Interviewer: What is the target?

Designer: A transcriptional regulator from Devosiaceae, possibly just one domain. The site spans strands, loops and neighbouring helices. All structures and binding effects here come from computer prediction, not laboratory measurement.

Interviewer: The target sequence is: MTPDFTPPELDQLLHQPTRTRIVAYLAARQEASFSELKRVLQLSDGNLKSHLQKLENAAYLQSHQLGGDGRPQSIYRLSKKGHAALVDYVKQLQVLMPTADLASEQHLSRPLAPKPTN

The starting binder, a nanobody, is: QVQLQESGGGLVQAGGSLRLSCAASGQTSSIDSMGWFRQAPGKEREFVALIILGIGRTYYADSVQGRFTISRDNAETTVYLQMNSLKPEDTAVYYCAADLPEDWGSGSEFSYWGQGTQVTVSS

Modelled complex:
């Protein structure tokens, strides 16, 4: 038992299922259009636009508007800040995992030969 | 510094095809994507097609989807626009454009533009 453990605050922007899925998809695909995100996530235009605006306002996403009204022709990618935020968010979730279970699995998988002497 | 040179424009009858080329020269290793825009007389310039050079993913305006194909020759940093089933509404000056990674997130226009090539589709 760690007497000083305080559960980490989770990134409230990323701790929302749709925004997590948007960010994870972009991390894997490198970029995607509005139409692709809408299709993959099966969202309405308004719902997707709202989530993308929140992520852009936090500078987690970058977009490139190619013309027209912007939305059907916009493409998005994760910014450096957004990528770092995703990595930190995953680390924060990992802190919530029971360390005893992880230590037990590591112990069972770590019977090592004696280290060679140089 | 990048220079873009379009070629392949001309006069074609409706239903016909043309292939545009855009050759990039200079410090081309920094180019993130290349694309095509067009401008008809008295109208605003509009997006036609884009290719992301590293991964080859393509994007098209709704008005040309299924008729136009953007492609590339990686060895020479040249992009092509194959235009099939041409309509009189496709008549415009077609511009090649290239952007850099820093153009993303600004809402800005592309950093580099060619001088344009005229495409005229007769009815």
């Amino acid at each position: 038992m760690t007497p000083d453990f305080t559960p980490p605050e989770l990134d409230q922007l990323l701790h929302q299922p749709t925004r997590t899925r948007i960010v994870a998809y972009l991390a894997a695909r490198q970029e995607a259009s509005f139409s692709e995100l809408k299709r993959v996530l099966q969202l309405s235009d308004g719902n997707l636009k709202s989530h993308l605006q929140k992520l852009e306002n936090a500078a987690y996403l970058q977009s490139h508007q190619l013309g027209g009204d912007g939305r059907p022709q916009s493409i998005y990618r994760l910014s450096k800040k957004g990528h770092a935020a995703l990595v930190d968010y995953v680390k924060q979730l990992q802190v919530l995992m029971p360390t005893a279970d992880l230590a037990s699995e590591q112990h069972l998988s770590r019977p090592l030969a004696p280290k060679p002497t140089n | 510094q990048v220079q873009l040179q379009e070629s392949g424009g001309g006069l074609v009858q409706a239903g016909g095809s043309l292939r545009l080329s855009c050759a990039a020269s200079g410090q081309t290793s920094s180019i993130d994507s290349m694309g095509w825009f067009r401008q008809a007389p008295g109208k605003e310039r509009e997006f036609v097609a884009l290719i992301i050079l590293g991964i080859g993913r393509t994007y098209y305006a709704d008005s040309v989807q299924g008729r136009f194909t953007i492609s590339r020759d990686n060895a020479e940093t040249t992009v092509y626009l194959q235009m099939n089933s041409l309509k009189p509404e496709d008549t415009a000056v077609y511009y090649c454009a290239a952007d850099l990674p820093e153009d993303w997130g600004s809402g800005s226009e592309f950093s580099y533009w060619g001088q344009g090539t005229q495409v005229t589709v007769s009815s």

Numbering is sequential along each chain, and each trial alters the parent sequence, the best binder so far. Is the Arg57 to Tyr variant a weaker or stronger predicted partner?

Designer: Weaker, it appears. In CDR2, Arg57 hydrogen-bonds to the backbone of target Arg29 and Glu31 and forms a salt bridge with Glu31. Tyrosine lacks the charge for that bridge, and the variant's placement is uncertain.

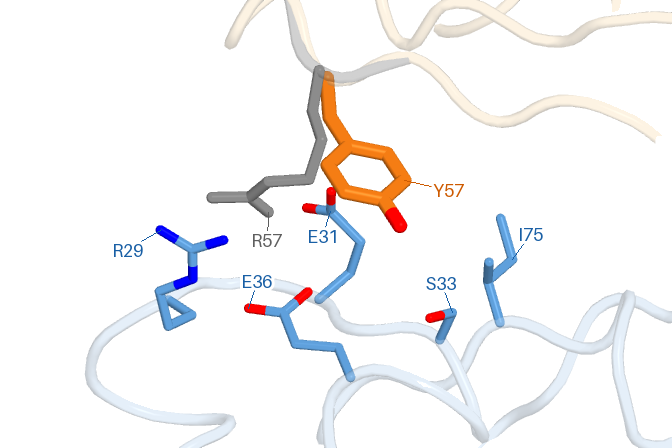
Arg57 to Tyr, overlaid on the earlier pose near target Arg29 and Glu31, with the old side chain gray, the new orange and target residues blue. These views use one predicted model apiece and draw its polar contacts as dashes; the text goes by what most predictions agree on, which may be fewer bonds.

Interviewer: Does predicted binding rise after Tyr59 to Leu with Gly105 to Leu?

Designer: No, it falls. Tyr59 in CDR2 hydrogen-bonds to target Glu31 and rests against target Ser33 and Ile75, while Gly105 in CDR3 pairs backbones with target Ser63. No reliable pose emerges, and either swap could be responsible.

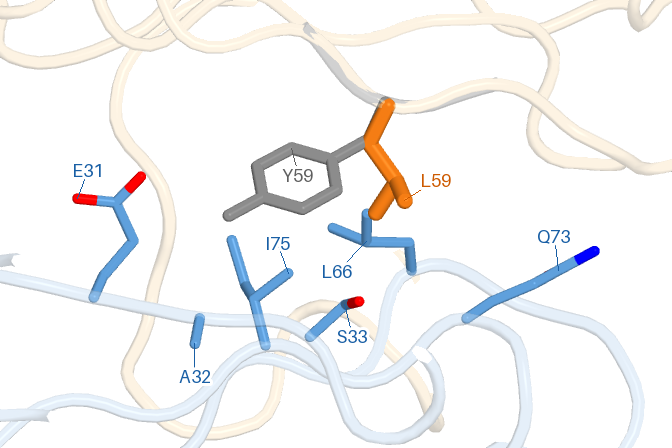
Tyr59 to Leu, overlaid on the earlier pose near target Glu31, Ser33 and Ile75.

Interviewer: Tell me plainly whether combining Tyr59 to Arg, Asp99 to Tyr and Pro101 to Gly helps or harms predicted binding.

Designer: It harms, leaving the docking unsettled. Besides Tyr59's contacts, this puts CDR3 hydrogen bonds at risk: Asp99 to target His64, and Pro101's backbone to target Arg77. Glycine may also make the loop floppier.

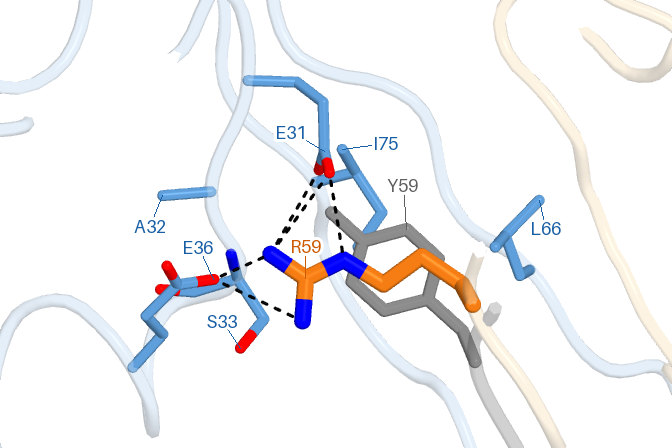
Tyr59 to Arg, near target Glu31, Glu36 and Ile75.

Interviewer: How does modelled binding shift, if at all, with Leu50 to Ile and Gly105 to Phe?

Designer: It shifts downward, with no dependable pose. Leu50 in CDR2 lies against target Leu66, and isoleucine branches differently. Bulk at 105 may obstruct the backbone pairing with target Ser63, though neither trial there isolates that swap.

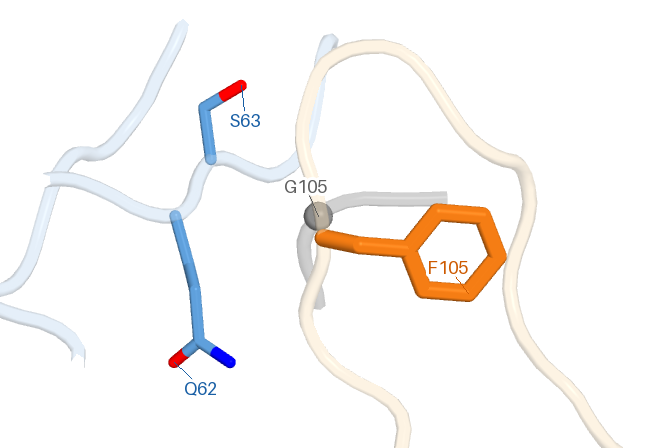
Gly105 to Phe, near target Gln62 and Ser63.

Interviewer: In the model, does Arg57 to Asn tighten or loosen the complex?

Designer: It loosens it, and the binder's position becomes doubtful. Asparagine can hydrogen-bond, but probably lacks the reach and charge to replace arginine at target Glu31.

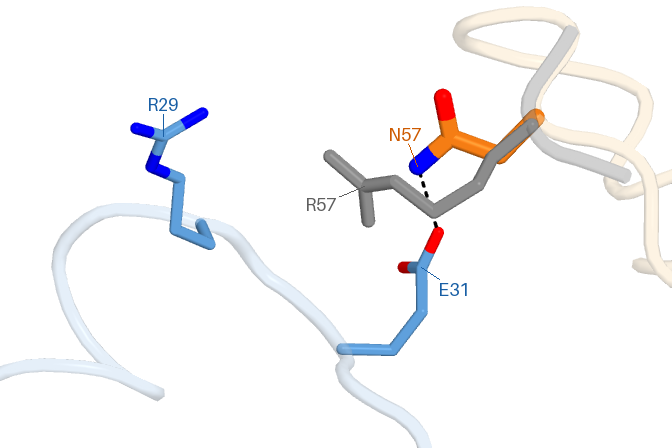
Arg57 to Asn, near target Arg29 and Glu31.

Interviewer: With Ile55 to Asn, would the predicted complex be more or less stable?

Designer: More stable. This CDR2 isoleucine only grazes target Gln30 and Glu31, whereas asparagine hydrogen-bonds to both. An amide seems better suited to that polar loop, so Asn55 joins the parent sequence.

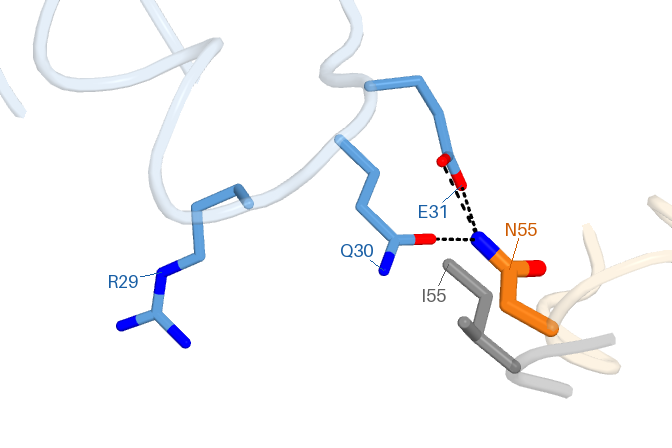
Ile55 to Asn, near target Gln30 and Glu31.

Interviewer: Do Ser33 to Arg and Ile52 to Ser make a weaker or stronger predicted partner?

Designer: Weaker, it appears. The binder's Ser33, in CDR1, has no lasting contact, while arginine leans on target His64 and hydrogen-bonds to it. In CDR2, Ser52 turns a glancing contact with target Glu31 into a hydrogen bond. But Asn55's bond and Arg57's salt bridge to Glu31 disappear, as does Asp99's bond to His64. Those losses may outweigh the gains.

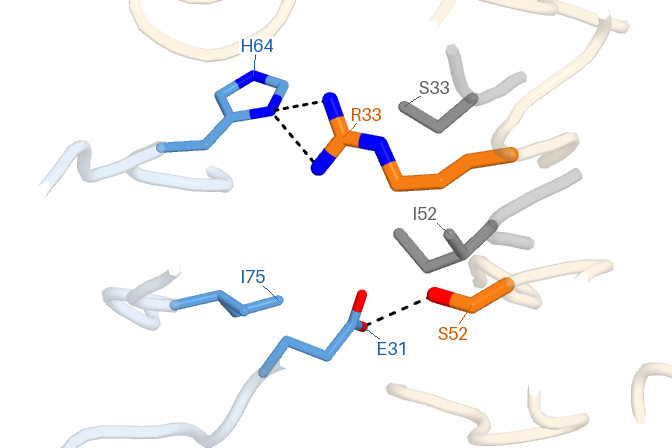
Ser33 to Arg and Ile52 to Ser, near target Glu31, His64 and Ile75.

Interviewer: Does predicted binding rise after Ser33 to Arg alone?

Designer: No, it falls sharply, with no trustworthy pose to explain why. Perhaps the long side chain competes with the binder's Asp99 around target His64.

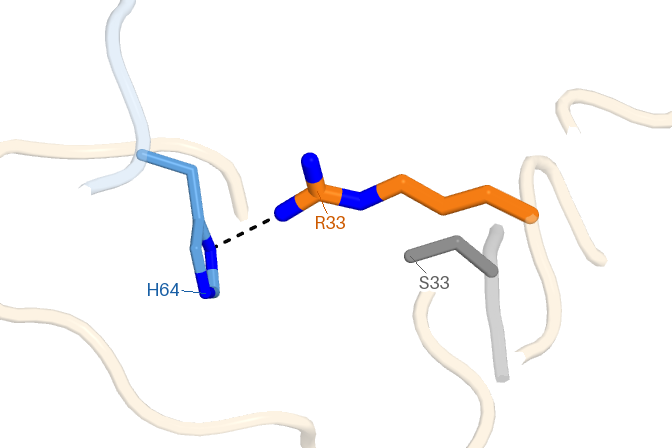
Ser33 to Arg, near target His64.

Interviewer: Does combining Ser33 to Arg, Asp99 to Leu and Glu102 to Asp help or harm predicted binding?

Designer: It harms it greatly, and the arrangement is unresolved. Leucine cannot make Asp99's side-chain hydrogen bond to target His64, and Glu102 in CDR3 has no steady contact to lose. Removing Asp99 isn't enough to accommodate the arginine here.

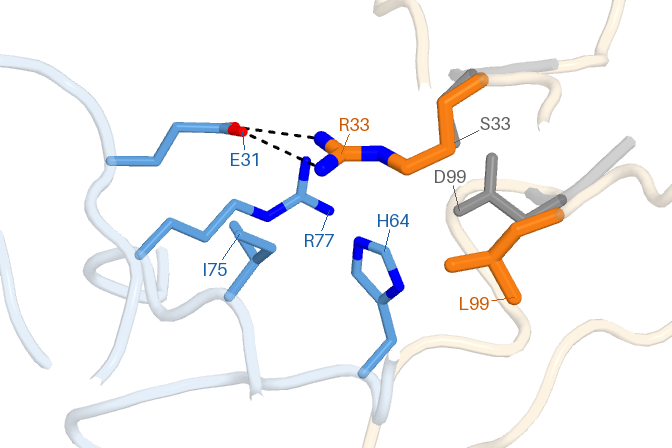
Ser33 to Arg and Asp99 to Leu, near target Glu31, His64 and Arg77.

Interviewer: How does modelled binding shift with Arg57 to Leu?

Designer: Steeply downward, without a credible pose. Leucine removes a positive charge close to target Arg29, but cannot supply arginine's hydrogen bonds or its salt bridge to target Glu31, which apparently matter more.

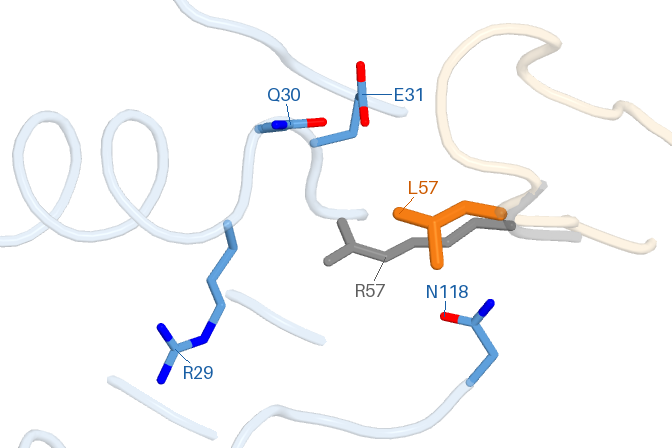
Arg57 to Leu, near target Arg29, Gln30 and Glu31.

Interviewer: Do Ser33 to Arg, Asp99 to Leu and Pro101 to Glu tighten or loosen the modelled complex?

Designer: They tighten it, and all enter the parent sequence. Arg33 forms a salt bridge with target Glu31 and takes over hydrogen bonding to target His64, while Leu99 stays against that ring. Glu101 replaces proline's faint contact with a salt bridge to target Arg77, which the binder's Asp32 gives up.

Elsewhere, the binder's Ser106 bonds to target Glu56, Gly107 pairs with target Ser63, and Phe37 replaces Leu50 against target Leu66, though Asn55 loses its bond to Glu31. The earlier Arg33 and Leu99 combination suggests Glu101 matters, but that variant also changes position 102, so credit stays with the set.

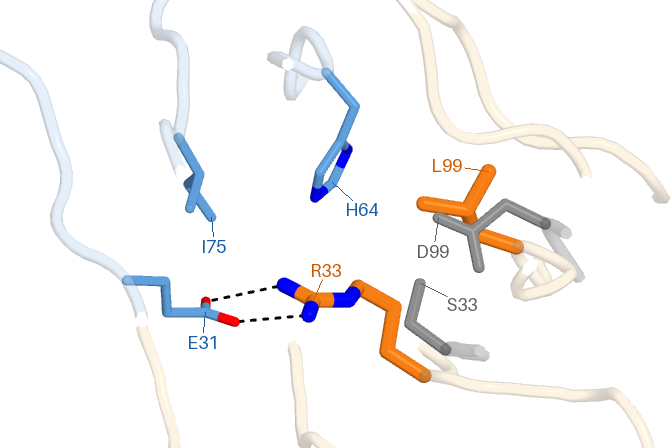
Ser33 to Arg and Asp99 to Leu, near target Glu31, His64 and Ile75.

Interviewer: With Arg57 to Lys and Glu101 to Tyr, would the predicted complex be more or less stable?

Designer: Much less stable. Arg57 now forms its salt bridge with target Glu36. Lysine keeps that and the bond to target Glu31's backbone, but loses the one to target Arg29. Tyr101 abandons target Arg77, and CDR3 loses bonds to target Ser63 and Glu56. Either swap could contribute.

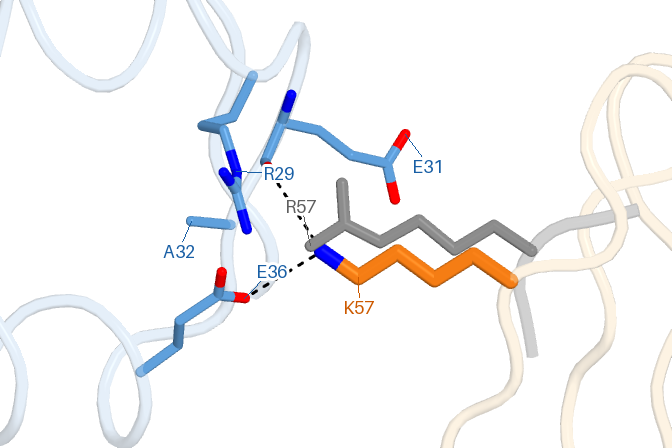
Arg57 to Lys, near target Arg29, Glu31 and Glu36.

Interviewer: Do Arg57 to Ser and Ser106 to Met make a weaker or stronger predicted partner?

Designer: Far weaker, it appears. Ser57 keeps none of arginine's contacts, probably being too short. Met106 merely rests against target Glu56, where serine offers a hydrogen bond, and Gly107's backbone pairing with target Ser63 goes too.

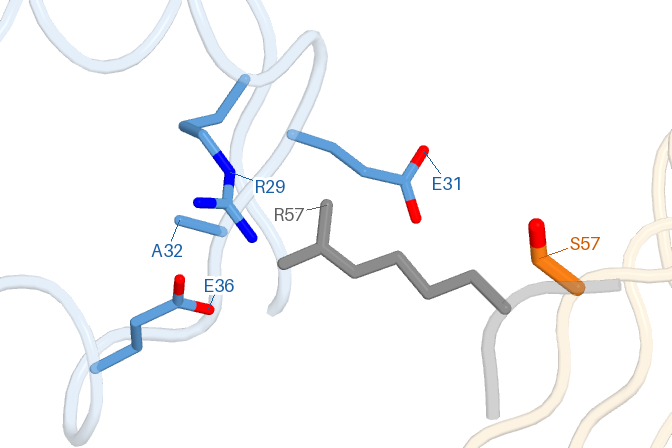
Arg57 to Ser, near target Arg29, Glu31 and Glu36.

Interviewer: Does predicted binding rise after Gly107 to Asp, Ser108 to Gly and Phe110 to Val?

Designer: No, it drops heavily, and no convincing pose remains. In the parent sequence, Gly107 and Ser108 run along the target strand, bonding backbones with Ser63 and, for Ser108, Gln65. Phe110 covers target His64 and Leu66. Altered backbone flexibility and the missing aromatic ring could both hurt.

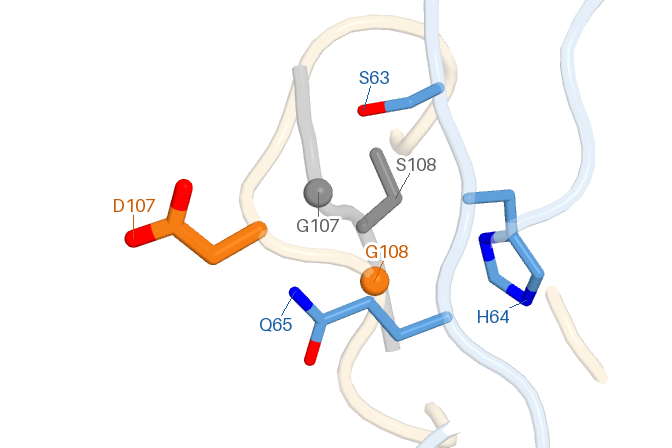
Ser108 to Gly and Gly107 to Asp, near target Ser63, His64 and Gln65.

Interviewer: Does Ile52 to Ser with Asp103 to Ser help or harm predicted binding?

Designer: It helps, and both carry forward. Ser52 only brushes target Glu31, where isoleucine sits snugly, and CDR3 position 103 has no steady contact either way. However, Asn55 regains its bond to Glu31, Tyr59 settles against target Ser33, and Gly107 bonds to target Gln65. The benefit seems indirect, and neither swap is isolated.

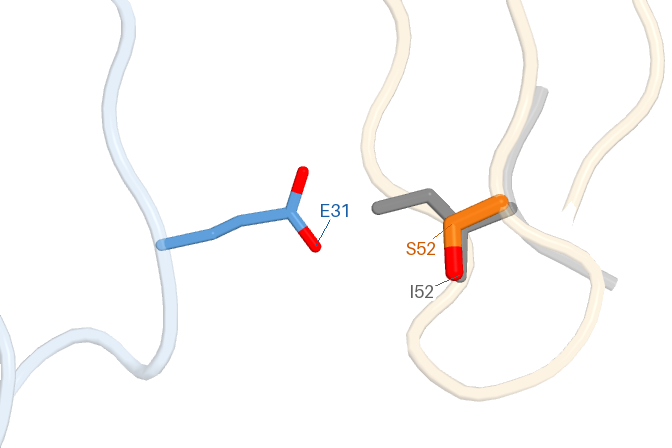
Ile52 to Ser, near target Glu31.

Interviewer: How does modelled binding shift with Trp104 to Asn and Gly107 to Ser?

Designer: Far downward. Trp104 in CDR3 spreads across target Gln62, Ser63, His64, Ile75 and Arg77, whereas asparagine just skims Gln62. Ser107 retains backbone bonds to the strand, so the lost ring is the likelier cause. Glu101's salt bridge to Arg77 also breaks, although the binder's Asp32 steps in.

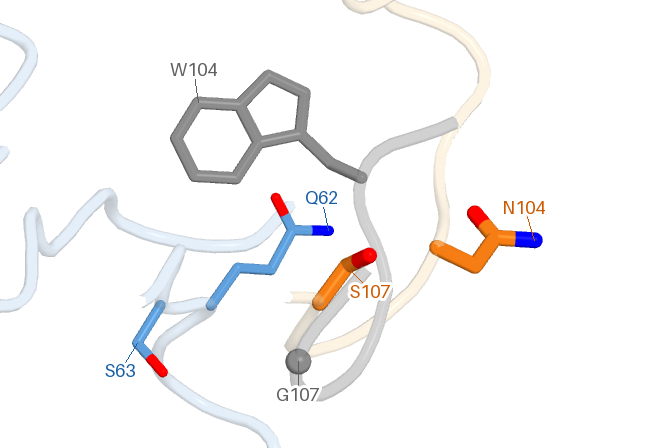
Trp104 to Asn and Gly107 to Ser near target Gln62 and Ser63, with the old binder overlaid on the new pose.

Interviewer: Which design is best overall?

Designer: The one carrying Arg33, Ser52, Asn55, Leu99, Glu101 and Ser103. It has a confident pose and is predicted to bind far better than the start. Its sequence is: QVQLQESGGGLVQAGGSLRLSCAASGQTSSIDRMGWFRQAPGKEREFVALISLGNGRTYYADSVQGRFTISRDNAETTVYLQMNSLKPEDTAVYYCAALLEESWGSGSEFSYWGQGTQVTVSS

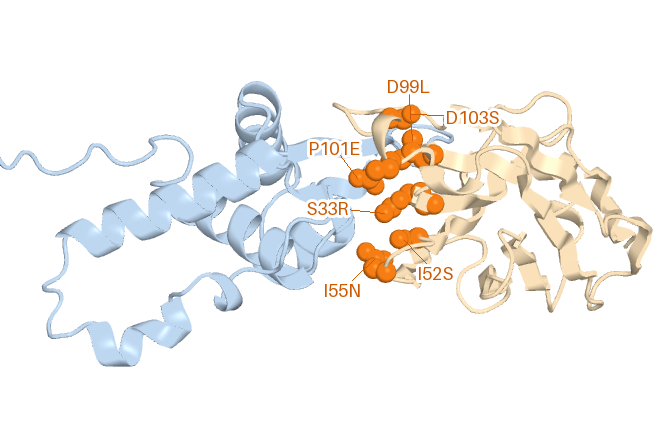
The final complex, with the target pale blue, the binder pale orange and side chains that differ from the start as orange spheres.

Interviewer: What does this target want from a binder?

Designer: Around the target's Gln30, Glu31 and Glu36, the predictions favor hydrogen-bond donors and positive charge: Asn55, Tyr59 and especially Arg57, whose every replacement accompanies a setback. Arg33 is favored alongside Leu99 against target His64 and Glu101 facing target Arg77, but not alone.

Along the target's strand, they favor Trp104's broad ring, small residues at 105 to 108 for backbone pairing and hydrogen bonding, and Phe110 against His64. Framework Phe37 and Phe47 cover target Leu66. Avoid shortening or neutralizing Arg57, and be wary of shrinking the aromatics or crowding the CDR3 glycines, though that evidence comes from combined swaps.